# Substitutions in a minibinder designed against ApaG

The starting design was a 76-residue minibinder modelled against Protein ApaG from Sinorhizobium fredii, with its fourth strand paired to a target strand and its first helix lying on a neighbouring surface. All structures and binding outcomes described here were predicted by computation, and none was measured in the laboratory.

Target sequence: MYRALTRDIEVTVEPYYLEEQSDPDDSRYVWGYRIVISNHSEIAVRLMTRYWHITDENGQVDEVSGPGVIGEQPLLNPGDTYEYSSGCPLDTPSGVMFGHYSMEAEDGETFNVAIPAFSLDSPGLVRTLN

Starting binder sequence: KIVKYKGYSYRIKKTPDALGLAQREGNKERAALVLDKGKMSDEETKERFKVFMREFFKRYMGGIPEEMEKLLEKLQ

Modelled complex:
Amino acid sequence: MYRALTRDIEVTVEPYYLEEQSDPDDSRYVWGYRIVISNHSEIAVRLMTRYWHITDENGQVDEVSGPGVIGEQPLLNPGDTYEYSSGCPLDTPSGVMFGHYSMEAEDGETFNVAIPAFSLDSPGLVRTLN
Amino acid sequence: KIVKYKGYSYRIKKTPDALGLAQREGNKERAALVLDKGKMSDEETKERFKVFMREFFKRYMGGIPEEMEKLLEKLQ
């Protein structure tokens, strides 16, 4: 469980390796992850955009951005929680992800809410000595 | 289209940057699953999305309903 707090808006991420969906012999490694966004502040915020930075074991970087959550821009009132699942396929047995959500407060101010950096690790990883 | 299963209504949504599963309970709808396209081709994105859809239903809904499986096989 990974957690970040930005202006009383909490983001948690629980990654999990999907063994049945992975095939290490074919360099296919798949993770799911569950995201929970909780508004502990006193103001309403709207999730406007998402951004992800994904790094694999070979240093290959992939960046993803887009509006809302599949074209919707959910409103989180004080005390609201919004959760969804996502996934990440990699060609390597490990990697790292992080990112942010751009939020718009009810007064029109925009600010970024951190998505905590988290590791993608596979249980069958065999480390080679350097 | 819309698949009703275990008290929810599900539909697949496609945007230029993502494929997703919308879940509706009563008059509230949310994204249940989001797969970002990133650098993947459309075909690669569709194949990965089918994997995550089956895993979502396995993990949270006790298995994938037949109507949803049919929709995934016809996904353009």

Along the paired strand, binder Ala32 and Val34 formed backbone hydrogen bonds with target Ser85. Salt bridges joined binder Asp36 to target Arg50 and binder Lys13 to target Glu72. On the helix, binder Phe52 rested against target Leu18, Val30 and Gly87, while binder Arg48 met target Pro89.

Trial 1. Changing binder leucine 19 to tyrosine left the ranking about the same. In this third-strand position, both side chains only grazed target Ile70, so the ring apparently had little to engage. New hydrogen bonds elsewhere brought no evident benefit, and the starting sequence remained the working design.

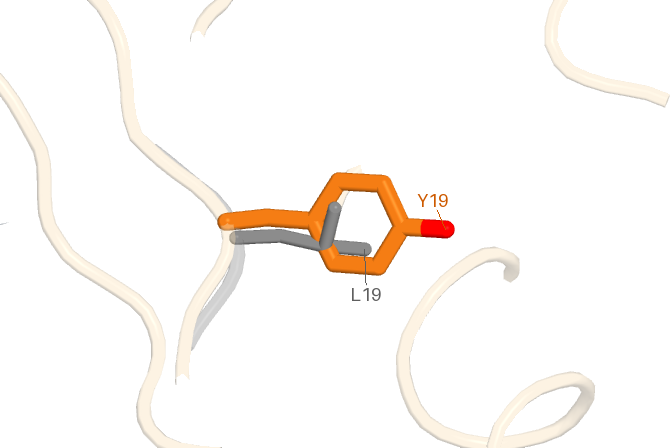
Binder leucine 19 to tyrosine, with the old side chain in gray and the new in orange; target residues, blue in close-ups, are too distant to appear here. Dashes in these pictures mark polar contacts in a single prediction; the text goes by what most predictions agree on, which may be fewer bonds.

Trial 2. Substituting binder glutamate 55 to valine probably hurt predicted binding. Valine preserved the helix's contact with target Leu18 and added one with target Gln21. Elsewhere, however, binder Lys13 lost its hydrogen bond to the backbone of target Ile70. That loss may have contributed, although the contacts offered no firm explanation. The substitution was not kept.

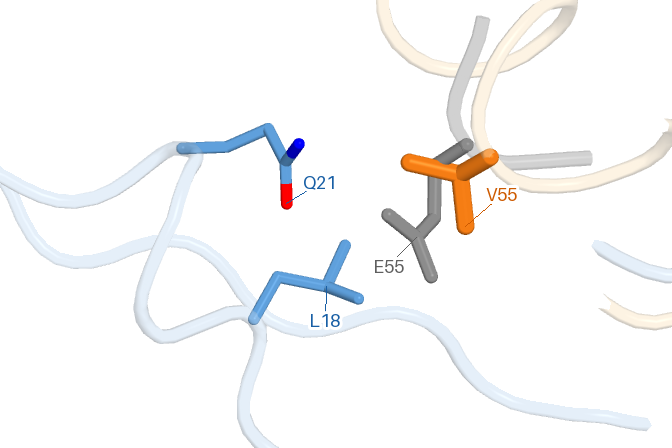
Binder glutamate 55 to valine, with target Leu18 and Gln21.

Trial 3. Binder alanine 22 to methionine, combined with glutamate 55 to valine, outperformed the working design in silico. On the third strand, alanine had scarcely reached target Ile70, whereas the longer methionine lay against target Glu72. Binder Val55 still touched target Leu18, and binder Arg59 gained a salt bridge to target Glu14. Because the valine alone had probably been unfavorable, the gain likely came from methionine, either by itself or through the combination. Both substitutions entered the working design.

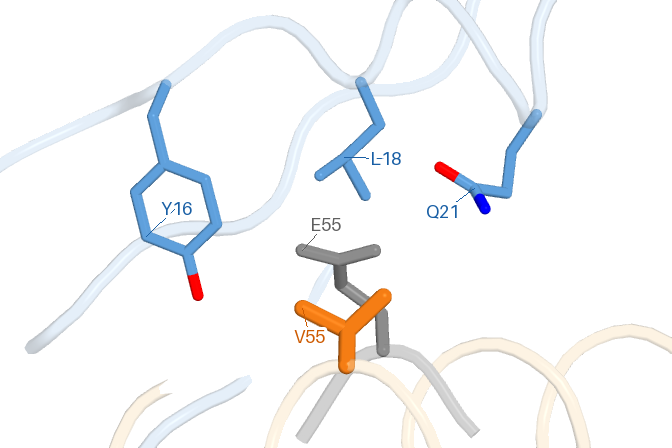
Binder glutamate 55 to valine, with target Tyr16, Leu18 and Gln21.

Trial 4. Binder leucine 19 to tyrosine, tried in this new background, scored about level with the working design. Either residue again sat at the fringe of target Ile70, and contacts gained elsewhere were accompanied by losses. Leucine was retained.

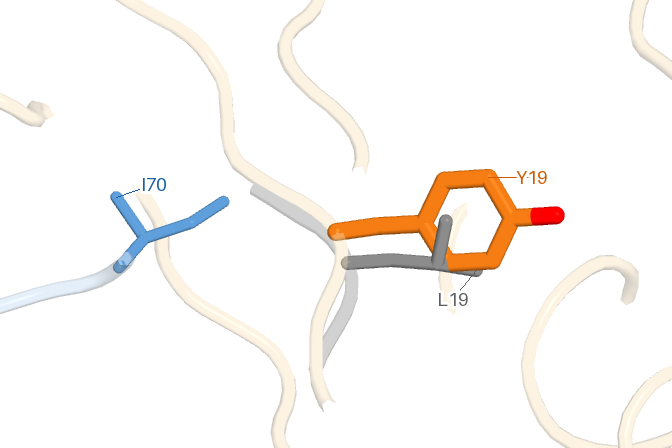
Binder leucine 19 to tyrosine, with target Ile70.

Trial 5. The substitution of binder phenylalanine 52 to threonine was predicted to destabilize the complex severely. The phenyl ring had covered target Leu18, Val30 and Gly87, and without it the binder could not be placed reliably on the target. A short, polar side chain presumably could not fill this nonpolar patch, suggesting that the ring anchored the helix. Phenylalanine stayed.

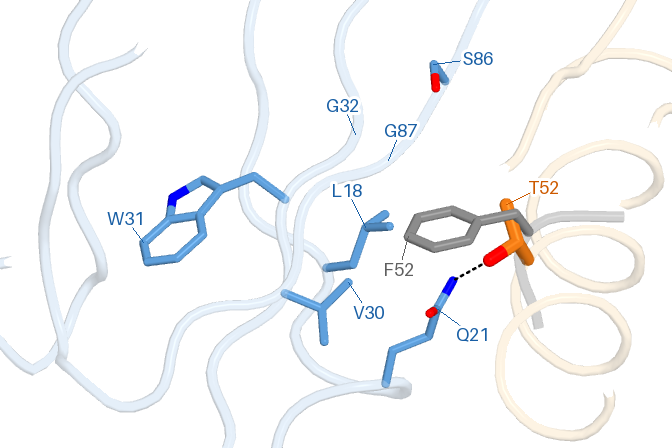
Binder phenylalanine 52 to threonine, with target residues including Leu18, Val30 and Gly87.

Trial 6. With binder phenylalanine 52 changed to tyrosine, the design ranked much as before. Tyrosine kept the ring contacts with target Leu18, Val30 and Gly87 and added hydrogen bonds to the backbone of target Trp31 and Cys88. Those bonds may only have repaid the cost of removing water from the hydroxyl, and binder Met22 also lost touch with target Glu72. Taken with the threonine result, this pointed to the ring as the important feature. The working design was unchanged.

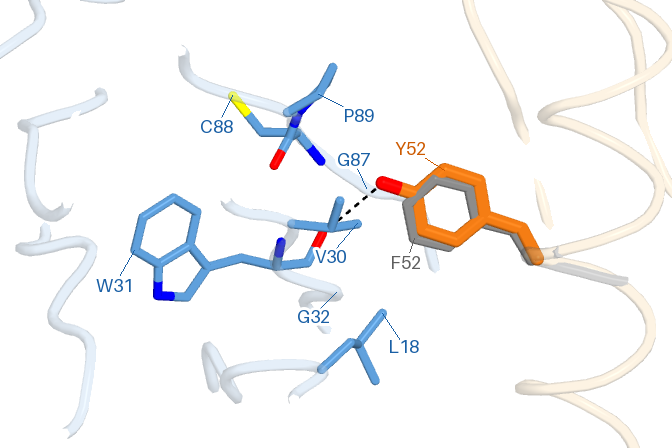
Binder phenylalanine 52 to tyrosine, with target residues including Leu18, Val30, Trp31 and Cys88.

Trial 7. Binder valine 34 to alanine and aspartate 36 to tyrosine together scored below the working design. Alanine maintained the strand pairing and still touched target Ile70 and Tyr84. Tyrosine lay against target Arg50, Trp52 and Val64, but offered the arginine a hydrogen bond in place of a salt bridge. The missing charge at binder position 36, the reduced bulk at 34, or both could have been responsible. Neither substitution was carried forward.

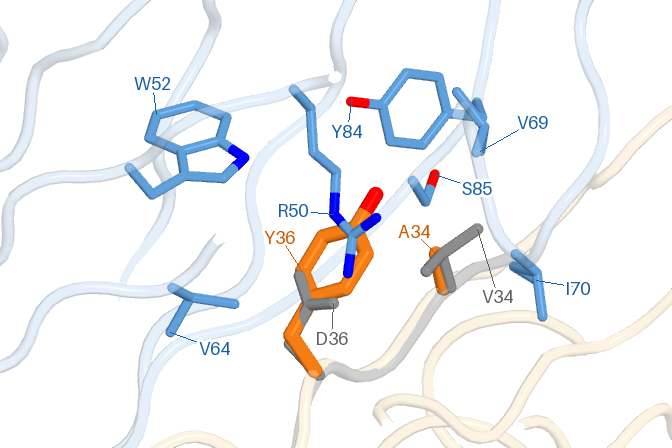
Binder valine 34 to alanine and aspartate 36 to tyrosine, with target residues including Arg50, Trp52, Ile70 and Tyr84.

Trial 8. Changing binder phenylalanine 56 to tryptophan was expected to help binding. The contacts did not explain why, since this helix residue only brushed target Ser85 before and after, and no other contact changed. The larger ring might have improved packing within the binder, but that remained conjecture. Tryptophan joined the working design.

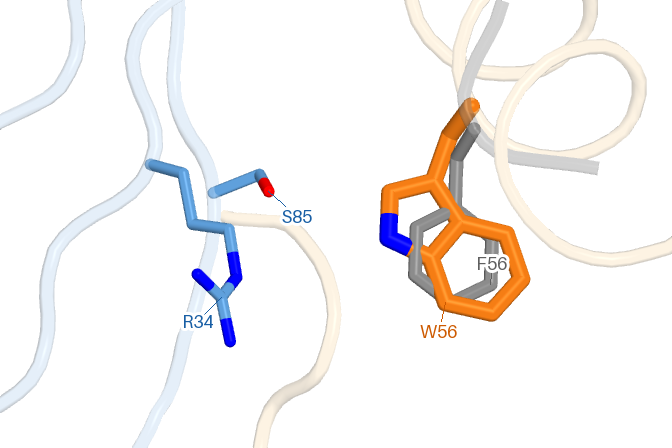
Binder phenylalanine 56 to tryptophan, with target Arg34 and Ser85.

Trial 9. Binder arginine 30 to lysine made no appreciable difference to the ranking. Lysine conserved the positive charge at this fourth-strand position and the contact with target Tyr82, but gave up a hydrogen bond to the backbone of target Glu83. That bond appeared dispensable, or was offset by shifts elsewhere. Arginine was kept.

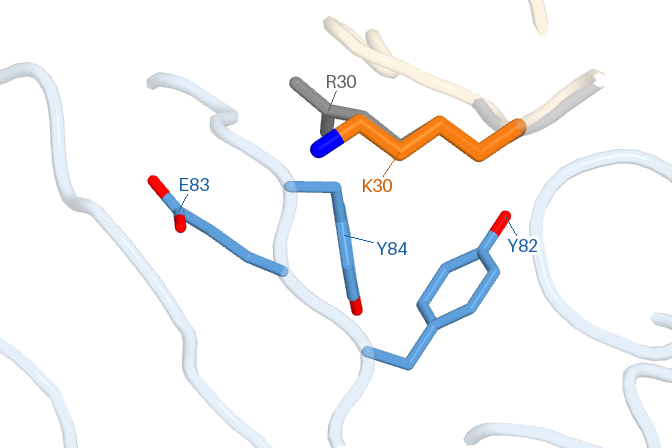
Binder arginine 30 to lysine, with target Tyr82, Glu83 and Tyr84.

Trial 10. A variant carrying binder aspartate 36 to proline underperformed in silico. Proline still met target Val64 but could not form the salt bridge to target Arg50. Binder Asp17 formed one with that arginine instead, evidently without making up the difference. As in trial 7, the result was consistent with a preference for negative charge at binder position 36, although proline's constrained backbone might also have suited the strand poorly. Aspartate remained.

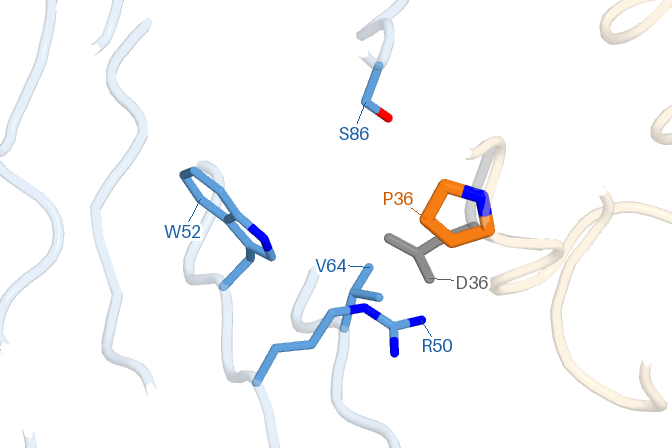
Binder aspartate 36 to proline, with target Arg50, Trp52, Val64 and Ser86.

Trial 11. When binder threonine 15 was changed to leucine, predicted binding held roughly steady. Leucine extended from the second strand onto target Ile70, which threonine had only skimmed in the working design. Other binder residues already contacted that isoleucine, so further nonpolar cover may have added little. The substitution was not adopted.

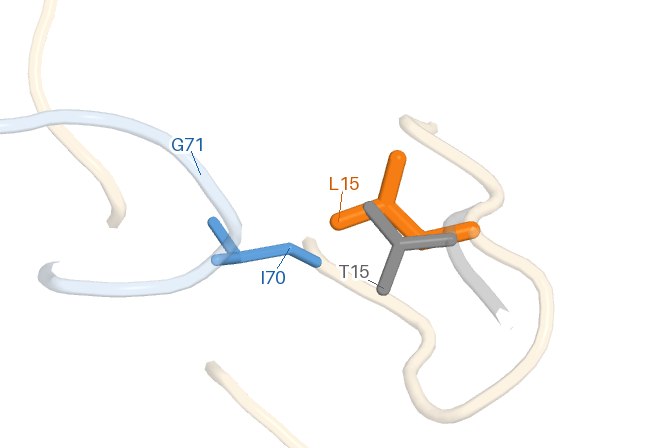
Binder threonine 15 to leucine, with target Ile70 and Gly71.

Trial 12. Binder arginine 48 to tryptophan scored far above the working design. Arginine had rested on target Pro89, whereas the broad indole ring spanned target Arg28, Val30 and Pro89. Binder Phe52, a helical turn away, now reached target Pro89 as well. The gain plausibly came from these neighbouring rings covering a continuous, largely nonpolar surface. Removing a positive charge may also have helped, since binder Arg48 had been close to target Arg28 in the starting model. Tryptophan was carried forward.

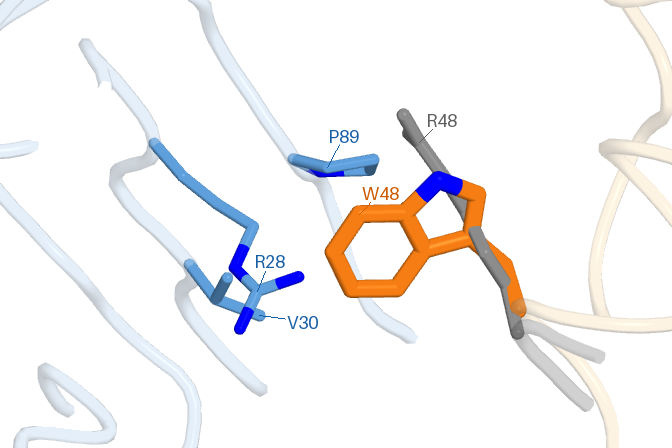
Binder arginine 48 to tryptophan, with target Arg28, Val30 and Pro89.

Trial 13. Substituting binder valine 34 to methionine gave a design that ranked about the same. Methionine preserved the backbone hydrogen bonds and the contacts with target Ile70 and Tyr84, and also reached target Arg50 and Val69. Among other shifts, binder Phe52 lost contact with target Pro89. The site seemed to accept a longer, flexible side chain without rewarding it, and valine stayed.

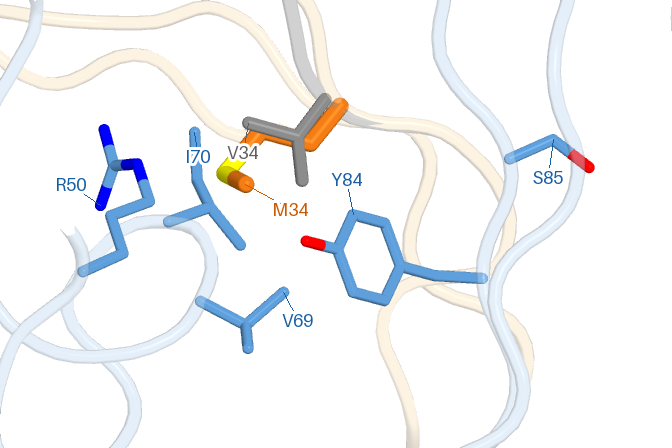
Binder valine 34 to methionine, with target Arg50, Val69, Ile70, Tyr84 and Ser85.

Trial 14. Binder valine 34 to tyrosine, together with tryptophan 48 to tyrosine, ranked worse than the working design. Binder Tyr34 kept the strand pairing, reached target Val69 and hydrogen-bonded to target Arg50. Binder Tyr48 still touched target Arg28 and Pro89 but no longer Val30. The helix also lost the contact of binder Phe52 with target Pro89 and the salt bridge from binder Lys58 to target Glu20. Reduced coverage by the helix was a plausible cause, but crowding at binder position 34 could not be excluded, as neither substitution was tried alone. Both were set aside.

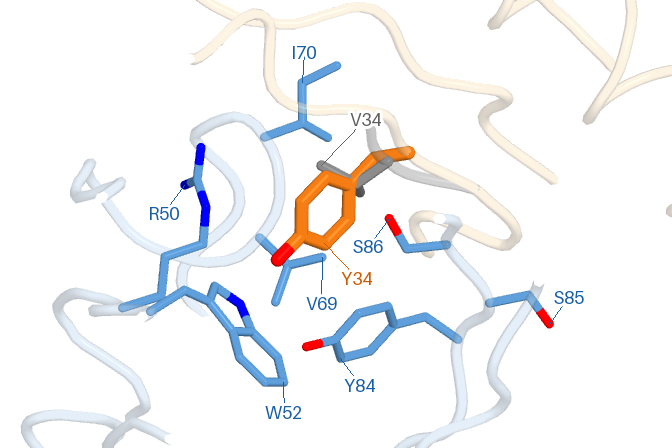
Binder valine 34 to tyrosine, with target residues including Arg50, Val69, Ile70 and Tyr84.

The best design overall was that of trial 12, which ranked far better than the start and had a confidently predicted interface. It carried alanine 22 to methionine, arginine 48 to tryptophan, glutamate 55 to valine and phenylalanine 56 to tryptophan.

Final binder sequence: KIVKYKGYSYRIKKTPDALGLMQREGNKERAALVLDKGKMSDEETKEWFKVFMRVWFKRYMGGIPEEMEKLLEKLQ

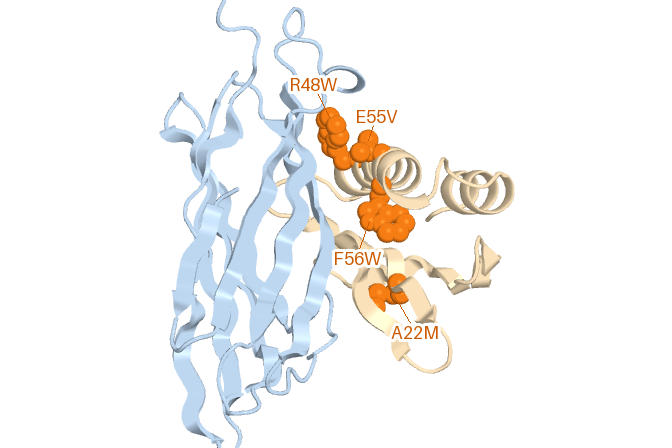
The whole final complex, with the target in pale blue, the binder in pale orange and the side chains that differ from the start as orange spheres.

Against ApaG, the predictions favored a binder that paired a strand with the backbone at target Ser85 and laid aromatic helix residues over target Leu18, Val30, Gly87 and Pro89. On the binder helix, this meant tryptophan at position 48 and phenylalanine or tyrosine at 52. On the paired strand, it meant aspartate at 36, facing target Arg50, and a nonpolar valine or methionine at 34, against target Ile70 and Tyr84. Tryptophan at binder position 56 was also favored, for reasons the contacts left open, as was methionine at 22 in the company of valine at 55.

The predictions argued most strongly against a small polar residue such as threonine at binder position 52. They also disfavored arginine at 48, proline at 36, the paired substitutions of trials 7 and 14, and probably valine at 55 on its own. The alternatives tried at binder positions 15, 19 and 30 mattered little, and additional contacts did not by themselves ensure better predicted binding.